The target is the Halobacterial output domain-containing protein from Streptomyces, and the sequence here may be only one domain of it: MDQQEKAAHLERWANPHTCLARVPVRVTDVGDTGEREAVFSPPLDQDARDDLDQLIQADPCFILRLDGSAVEVRAEAHGDLGRLRPAAVLER
The starting binder is a nanobody of 118 residues, numbered straight along the chain rather than by an antibody scheme: QVQLQESGGGLVQAGGSLRLSCAGSGRSFSSYILAWFRQAPGKEREFVSSILRSEYLIVYRDSVKGRFTIARDNAANAVYLQMNSLKPEDTAVYYCAAYSLTTQTFYWGQGTQVTVSS

In silico complex, binder last:
């Protein structure tokens, strides 16, 4: 398996015109499932981590902006390790 | 309900600097995401910058990144926008906003005029 780390951004939007958070990450594919592992680059301090956890608790869905495309993902709140899963197709 | 009042706007020459302030009352800012928007004549209100509680998660629109700095002071119930290297394109009414994640609601100030002359 040729795993390659890629630069991306994890974004939270309040509406199509208002970005509430944009966090630089590096992502690596996990198997062939569309799941990705993400690490913050640069690392977030605890206060920034607490803010991110608050966003995840409110709604785990984020936009992953990678290679000029934007995909909806679900984020999990775990230590320094971020796991991003493809969202089910959210038609509404 | 939180109430917002902007101040610090004015007339400044291109290349100059200006610092906007926004005072909160009625409720503490500490639980809100804070933001600045602006609206030029004949245009729609547009996002400028946002800041979460920690002051570390900050977003800027691309056209102001490197020139504008948002900061918050929860003890003073205030948010600020430092604007450097101002351009005529930055001329607008600037609005302070507070966003509640719980209700997904924006609360708006009345605006302060910034005019950048060439």
């Amino acid at each position: 398996m040729d795993q390659q780390e890629k630069a991306a951004h994890l974004e939270r939007w309040a509406n199509p015109h208002t970005c509430l958070a944009r966090v630089p990450v590096r992502v690596t594919d996990v198997g062939d499932t569309g799941e990705r592992e993400a690490v913050f680059s640069p690392p977030l301090d605890q206060d920034a981590r607490d803010d991110l956890d608050q966003l995840i608790q409110a709604d785990p869905c984020f936009i992953l902006r990678l290679d000029g495309s934007a995909v909806e993902v679900r984020a999990e709140a775990h230590g320094d390790l971020g796991r991003l899963r493809p969202a089910a197709v959210l038609e509404r | 309900q939180v109430q917002l009042q902007e101040s610090g706007g004015g007339l400044v020459q291109a290349g100059g600097s200006l610092r906007l302030s926004c005072a909160g009352s009625g409720r503490s800012f500490s639980s809100y995401i804070l933001a600045w928007f602006r609206q030029a004549p004949g245009k729609e209100r547009e996002f400028v910058s946002s800041i979460l509680r920690s002051e570390y998660l900050i977003v800027y629109r691309d056209s102001v990144k490197g020139r504008f700095t948002i900061a918050r002071d929860n003890a003073a119930n205030a948010v600020y926008l430092q604007m450097n290297s101002l351009k005529p394109e930055d001329t607008a009414v600037y609005y302070c906003a507070a966003y509640s994640l719980t209700t997904q609601t924006f609360y708006w100030g009345q605006g302060t005029q910034v005019t950048v002359s060439s």

The site combines a strand, A14 to V23, with a helix carrying D47, A48, D51, L52, Q54, L55 and A58. The strand offers greasy side chains and backbone that can hydrogen-bond, while D45, D47, D51 and D59 make the helix side acidic. In the starting model, the binder's I33 and Y99 sat on the target's L20, F37 and F47 covered T18, and L101 met L55. In CDR2, S50 and V59 worked along the strand, while R53, S54, Y56 and L57 faced the helix. These structures and binding effects are all computed estimates, and only experiments could confirm them.

The first mutant carried Y to S at position 56 and Y to E at position 99. In the baseline, Y56 lay against D45, D47 and A48, and Y99 covered A14 and L20. The mutant came out far behind in the prediction. S56 only grazed A48, and E99 kept L20 but lost A14. A likely reason is that serine is too small to replace the tyrosine's contact, while glutamate puts a charge against a greasy patch. The baseline stayed as it was.

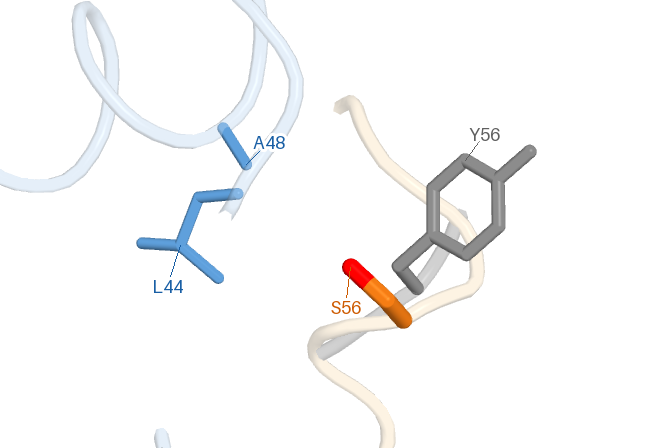
Close-up of Y56S, with the old binder laid onto the new pose; old side chain gray, new one orange, and target residues L44 and A48 blue. Each close-up shows one of several predicted models, with close polar atoms joined by dashes; the text goes by what most predictions agree on, which may be fewer bonds.

Next came I to A at position 33 with V to S at position 59. I33 touched L20, and V59 packed against C19, A21 and R22. This pair was predicted to impair binding severely. A33 had no lasting contact with the target; S59 kept C19 and its side chain hydrogen-bonded to the backbone of R22. That new bond evidently did not make up for the loss, probably because both substitutions removed greasy surface. The baseline did not change.

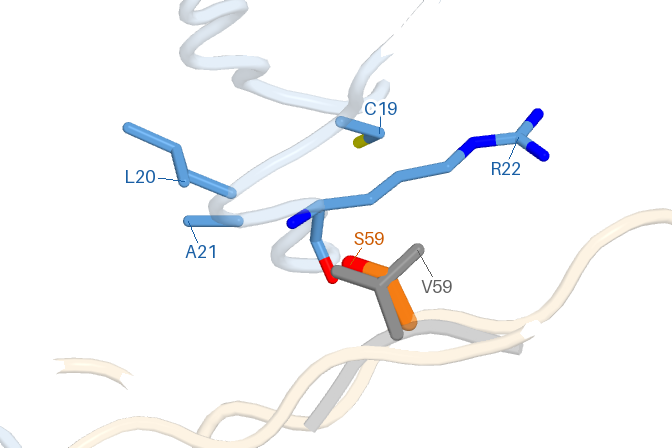
Close-up of V59S beside target residues C19, L20, A21 and R22.

The third mutant paired S to M at position 50 with R to L at position 53. The S50 side chain hydrogen-bonded to the backbone of C19. R53 had a salt bridge and a backbone hydrogen bond to D51, plus a hydrogen bond to Q54. The mutant was predicted to bind far worse. M50 packed on L20 and L53 on Q54, but all the D51 bonds were gone, and F47 and V59 lost contacts too. Leucine cannot pair with an acid, which may explain part of the drop. The baseline was kept.

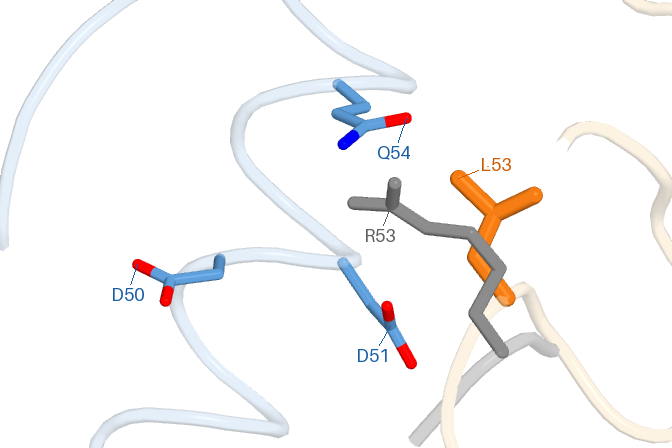
Close-up of R53L with target residues D50, D51 and Q54.

Then I to L at position 33 was combined with Y to N at position 56, again touching the L20 contact and the tyrosine beside D45, D47 and A48. Binding was predicted to be worse, though not drastically. L33 still packed on L20, while N56 left all three old partners and just brushed P43. The smaller, polar asparagine probably gave up too much surface, but the pair was not separated. The baseline held.

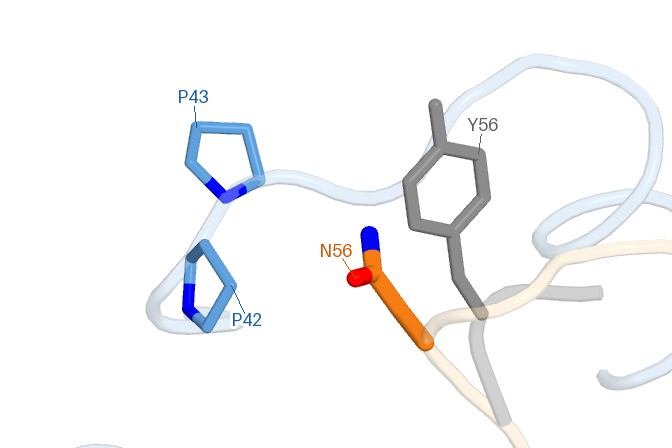
Close-up of Y56N, with the old binder laid onto the new pose, and target residues P42 and P43.

Another mutant put serine at both 99 and 101, replacing Y99, which covered A14 and L20, and L101, which packed on L55. It fell far behind in the prediction. The model was too uncertain to read any new contacts. Swapping two large side chains for small polar ones plausibly stripped CDR3 of its greasy grip. The baseline stood.

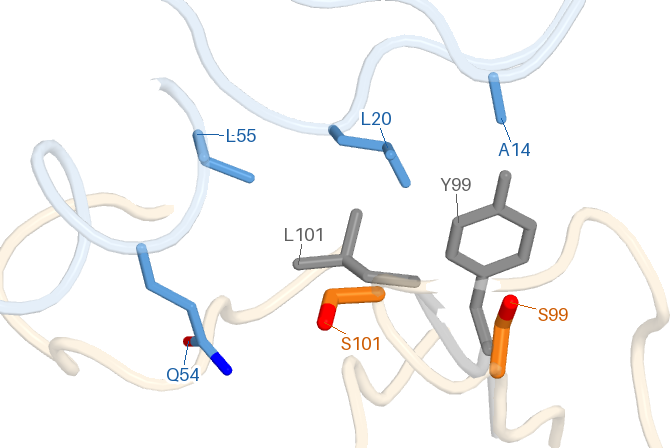
Close-up of L101S and Y99S, with the mutant laid onto the earlier design's pose, and target residues A14, L20, Q54 and L55.

S to Y at position 54 and F to I at position 106 came together next. S54 touched D47 and hydrogen-bonded to D51 through both backbone and side chain; F106 lay on A14 and T18. The prediction was much poorer binding, with no placement reliable enough to interpret. Tyrosine is far bulkier than serine, so crowding at 54 is possible, but the contacts cannot show it. The baseline was retained.

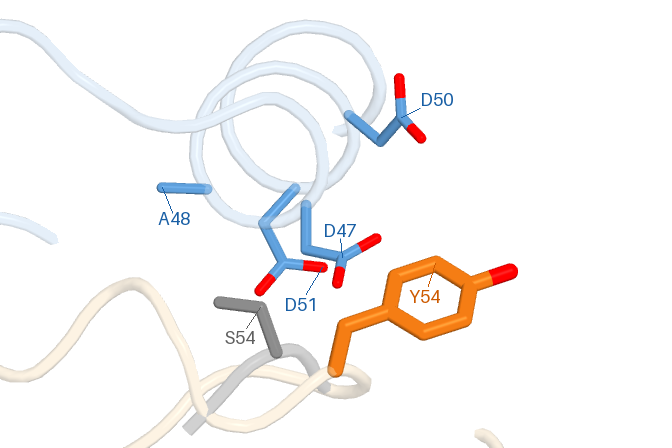
Close-up of S54Y with target residues D47, A48, D50 and D51.

The same F to I at position 106 was then tried with R to I at position 53, the arginine bound to D51 and Q54. This mutant, too, was predicted to bind far worse, and its pose could not be trusted. Isoleucine cannot form the arginine's salt bridge, which is a reasonable suspicion for part of the loss. The baseline was unaltered.

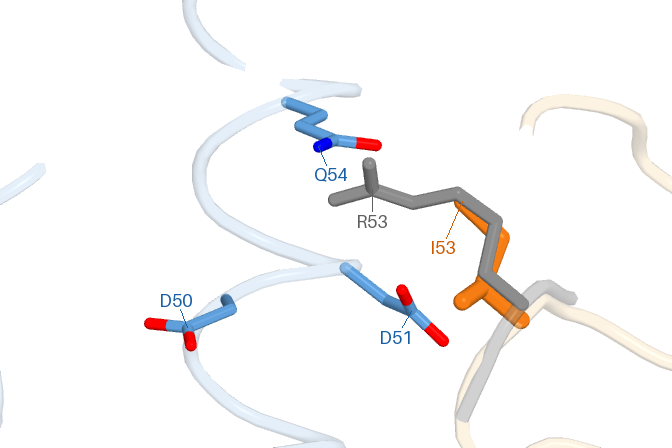
Close-up of R53I with target residues D50, D51 and Q54.

S to N at position 50 was joined to L to R at position 101. The serine held the C19 backbone and the leucine packed on L55. The pair was predicted to impair binding by a wide margin, again without a dependable interface model. An arginine facing L55 would bring charge to a greasy contact, a likely penalty, though N50's share is unknown. The baseline remained.

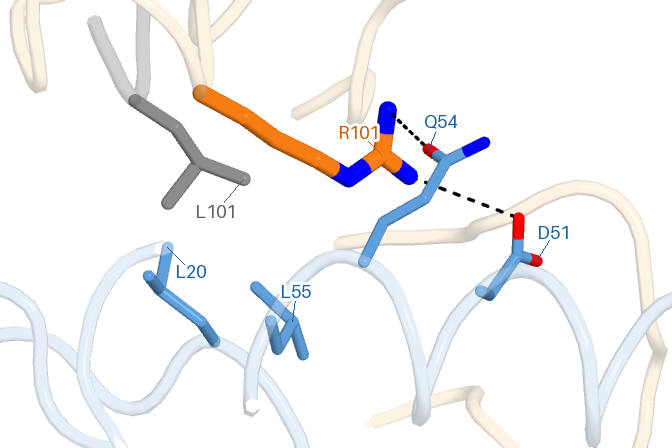
Close-up of L101R with target residues L20, D51, Q54 and L55.

S to M at position 50 returned, now with F to L at position 106, so the C19 backbone bond and the phenylalanine on A14 and T18 were both in play. The mutant came out far behind. No contacts could be assigned with confidence. Methionine cannot replace serine's hydroxyl hydrogen bond, which may have contributed. The baseline carried on.

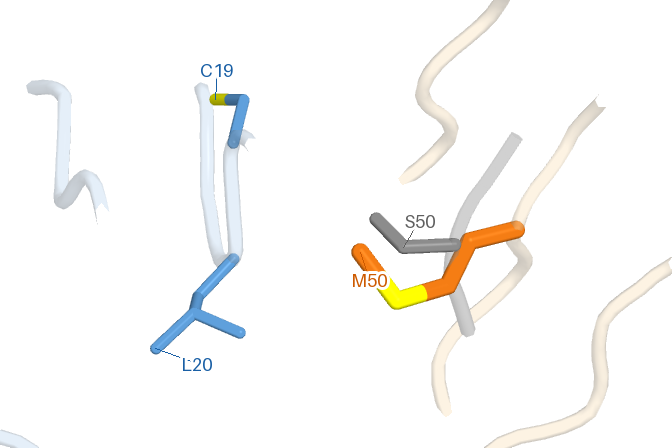
Close-up of S50M with target residues C19 and L20.

Y to K at position 56 was tried with Q to R at position 104. Y56 touched D45, D47 and A48; Q104 had no steady partner on the target. This mutant was predicted to improve binding. K56 formed a salt bridge with D45 while still packing on D47 and A48, R104 formed one with D59, and R53 gained packing on Q54. Positive charge facing an acidic surface is the natural explanation, though the two substitutions cannot be ranked. Both were carried into the new baseline.

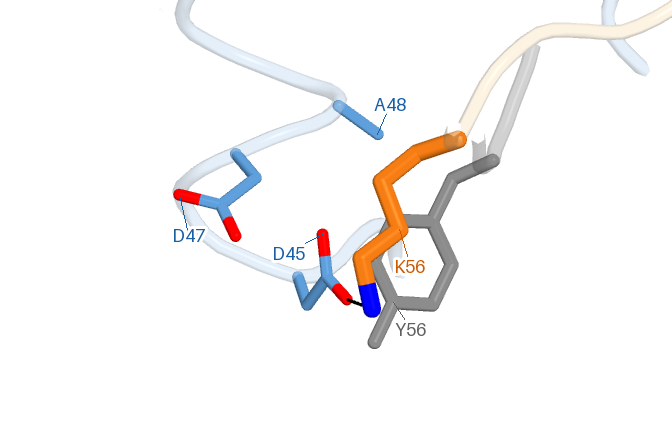
Close-up of Y56K with target residues D45, D47 and A48.

On that background, S to P at position 50 met Y to D at position 99. S50 now hydrogen-bonded to the backbone of both C19 and L20, and Y99 still covered A14 and L20. The mutant was predicted to bind far worse. P50 packed on L20 without the hydrogen bonds, D99 touched nothing steadily, and L101 and F106 each lost a contact. Proline's side chain cannot hydrogen-bond, and aspartate is a poor match for a greasy patch. The baseline, with K56 and R104, was kept.

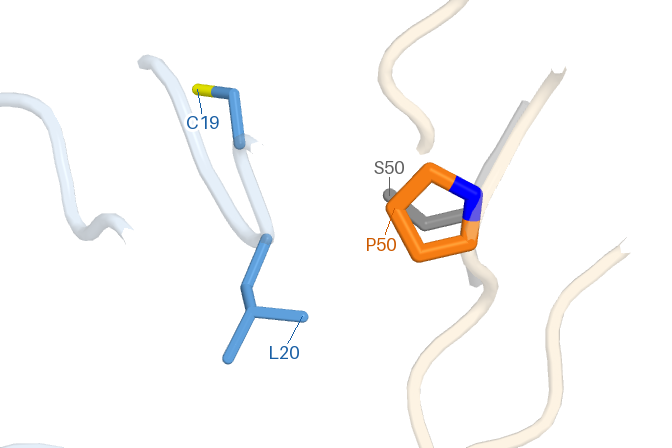
Close-up of S50P with target residues C19 and L20.

L to N at position 101 and F to L at position 106 followed. L101 packed on L55 and A58, F106 on A14 and T18. Binding was predicted to be worse. The N101 side chain hydrogen-bonded to the backbone of Q54 and kept L55, and R53 and R104 gained polar contacts. However, L106 made only slight contact with N15 and T18, and F47, S50 and L52 each lost something. The new polar bonds apparently did not repay the lost greasy contact. The baseline was unchanged.

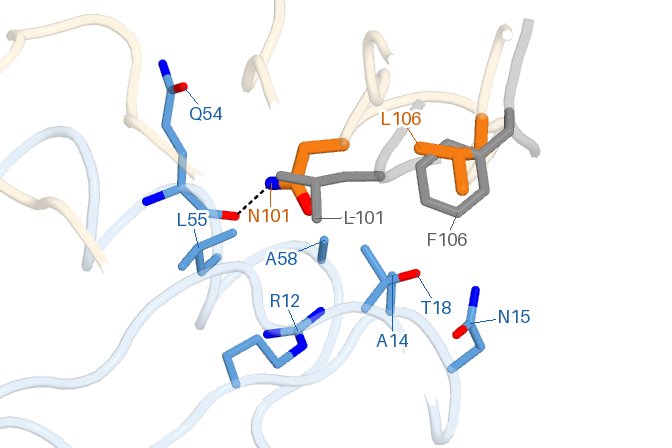
Close-up of L101N and F106L with target residues R12, A14, N15, T18, Q54, L55 and A58.

The next mutant had E to N at position 55 and V to L at position 59. E55 merely skimmed D51; V59 packed on C19, A21 and R22. The prediction was essentially level with the baseline. L59 kept all three partners and added L20, while N55 had no steady contact. S50 lost its bond to the C19 backbone, and F47 and R53 lost packing. Keeping a greasy side chain at 59 probably helped limit the damage. Neither substitution was adopted.

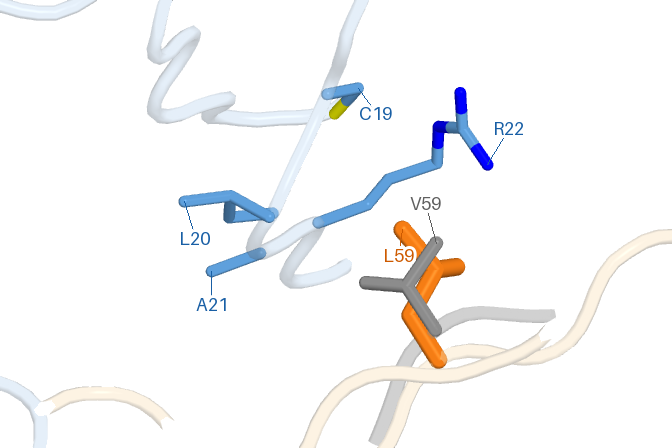
Close-up of V59L with target residues C19, L20, A21 and R22.

E to G at position 55 was then paired with L to I at position 57. E55 lightly touched D51, and L57 packed on V23, A48 and D51. The mutant came out ahead in the prediction. I57 covered A21, V23, A48 and L52, G55 still only skimmed D51, and K56 gained a salt bridge with D47. Removing a negative charge near D51 may have helped, but so may the shifted greasy contact; the pair does not say which. G55 and I57 joined the baseline.

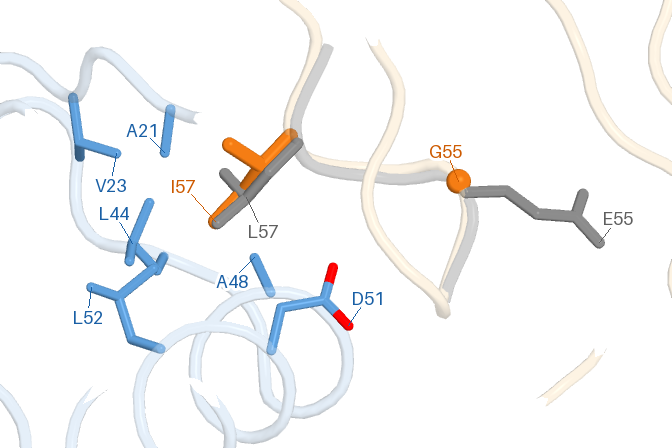
Close-up of L57I and E55G with target residues A21, V23, L44, A48, D51 and L52.

K to Y at position 56 restored the original tyrosine, alongside L to H at position 101. K56 now had salt bridges with D45 and D47 and packed on A48; L101 packed on L55. The mutant was predicted to bind worse. Y56 kept only A48, while H101 reached L55 and A58. R53 regained its salt bridge with D51, but S50 lost the C19 backbone. Losing the lysine's charge beside two acids is the likeliest reason, although H101 may share the blame. The baseline kept K56 and L101.

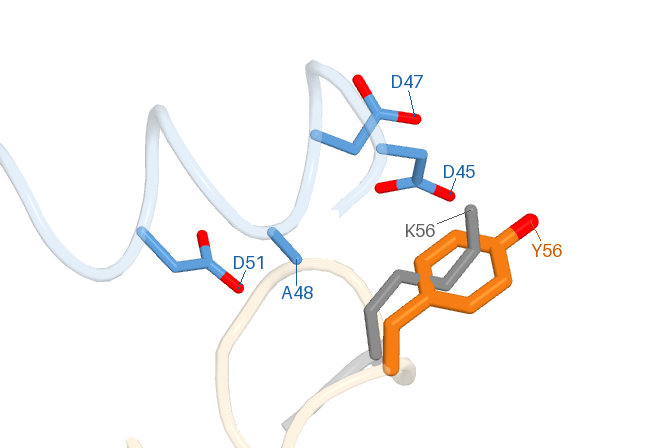
Close-up of K56Y with target residues D45, D47, A48 and D51.

S to T at position 31 came with L to I at position 101. S31 had no steady contact, and L101 sat on L55. Predicted binding was practically unchanged. T31 still touched nothing steadily, and I101 packed on L55 and A58, while L52 lost L55. Isoleucine is about as greasy and as large as leucine, which fits the flat result. The baseline stayed put.

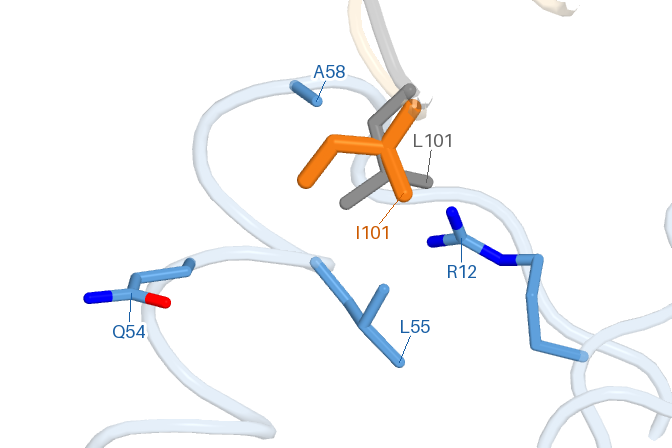
Close-up of L101I with target residues R12, Q54, L55 and A58.

Finally, I to G at position 57 was combined with R to E at position 104. I57 packed on A21, V23, A48 and L52, and R104 held D59 by a salt bridge. The mutant was predicted to impair binding. G57 made only a backbone-to-backbone hydrogen bond with R22, E104 had no steady contact, and K56 lost its salt bridge with D47. Glycine has no side chain to pack, and glutamate would repel D59, so either could have hurt. The baseline was left intact.

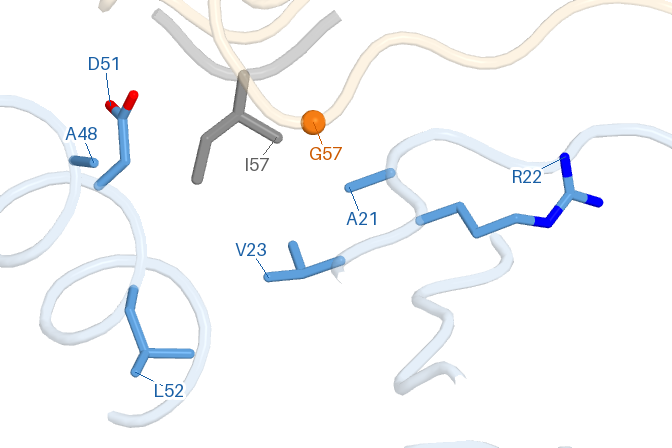
Close-up of I57G with target residues A21, R22, V23, A48, D51 and L52.

The best design was therefore the baseline carrying G55, K56, I57 and R104, predicted to bind far better than the start: QVQLQESGGGLVQAGGSLRLSCAGSGRSFSSYILAWFRQAPGKEREFVSSILRSGKIIVYRDSVKGRFTIARDNAANAVYLQMNSLKPEDTAVYYCAAYSLTTRTFYWGQGTQVTVSS

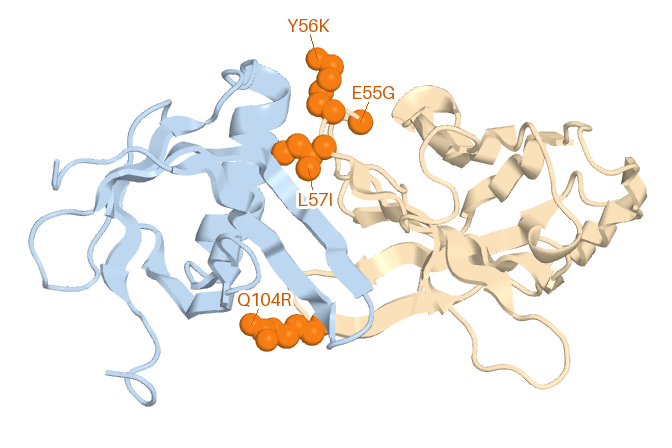
The whole final complex, with the target pale blue, the binder pale orange, and the side chains that differ from the start shown as orange spheres.

What do the predictions favor against this target? Every mutant changed two positions, so these are leanings rather than isolated effects. Along the strand, they favor greasy side chains at 33 and 59, with valine or leucine acceptable at 59, and an aromatic at 99 over L20. Serine suits 50, where its side chain reaches the strand backbone; methionine, asparagine and proline all appeared in losing pairs. Phenylalanine looks best kept at 106, since isoleucine and leucine fared no better there.

Against the helix, the predictions favor positive charge: lysine at 56 for D45 and D47, and arginine at 104 for D59. Arginine at 53, near D51 and Q54, is also worth keeping. Small serine suits 54, and isoleucine suits 57. Leucine or isoleucine fits 101 over L55; serine, arginine, asparagine and histidine there all came in losing pairs. F37, F47 and L52 also touch the target but were never varied, so their importance is untested. Avoid acids at 99 and 104, tiny side chains where greasy contact is needed, and trading greasy cover for a single new hydrogen bond.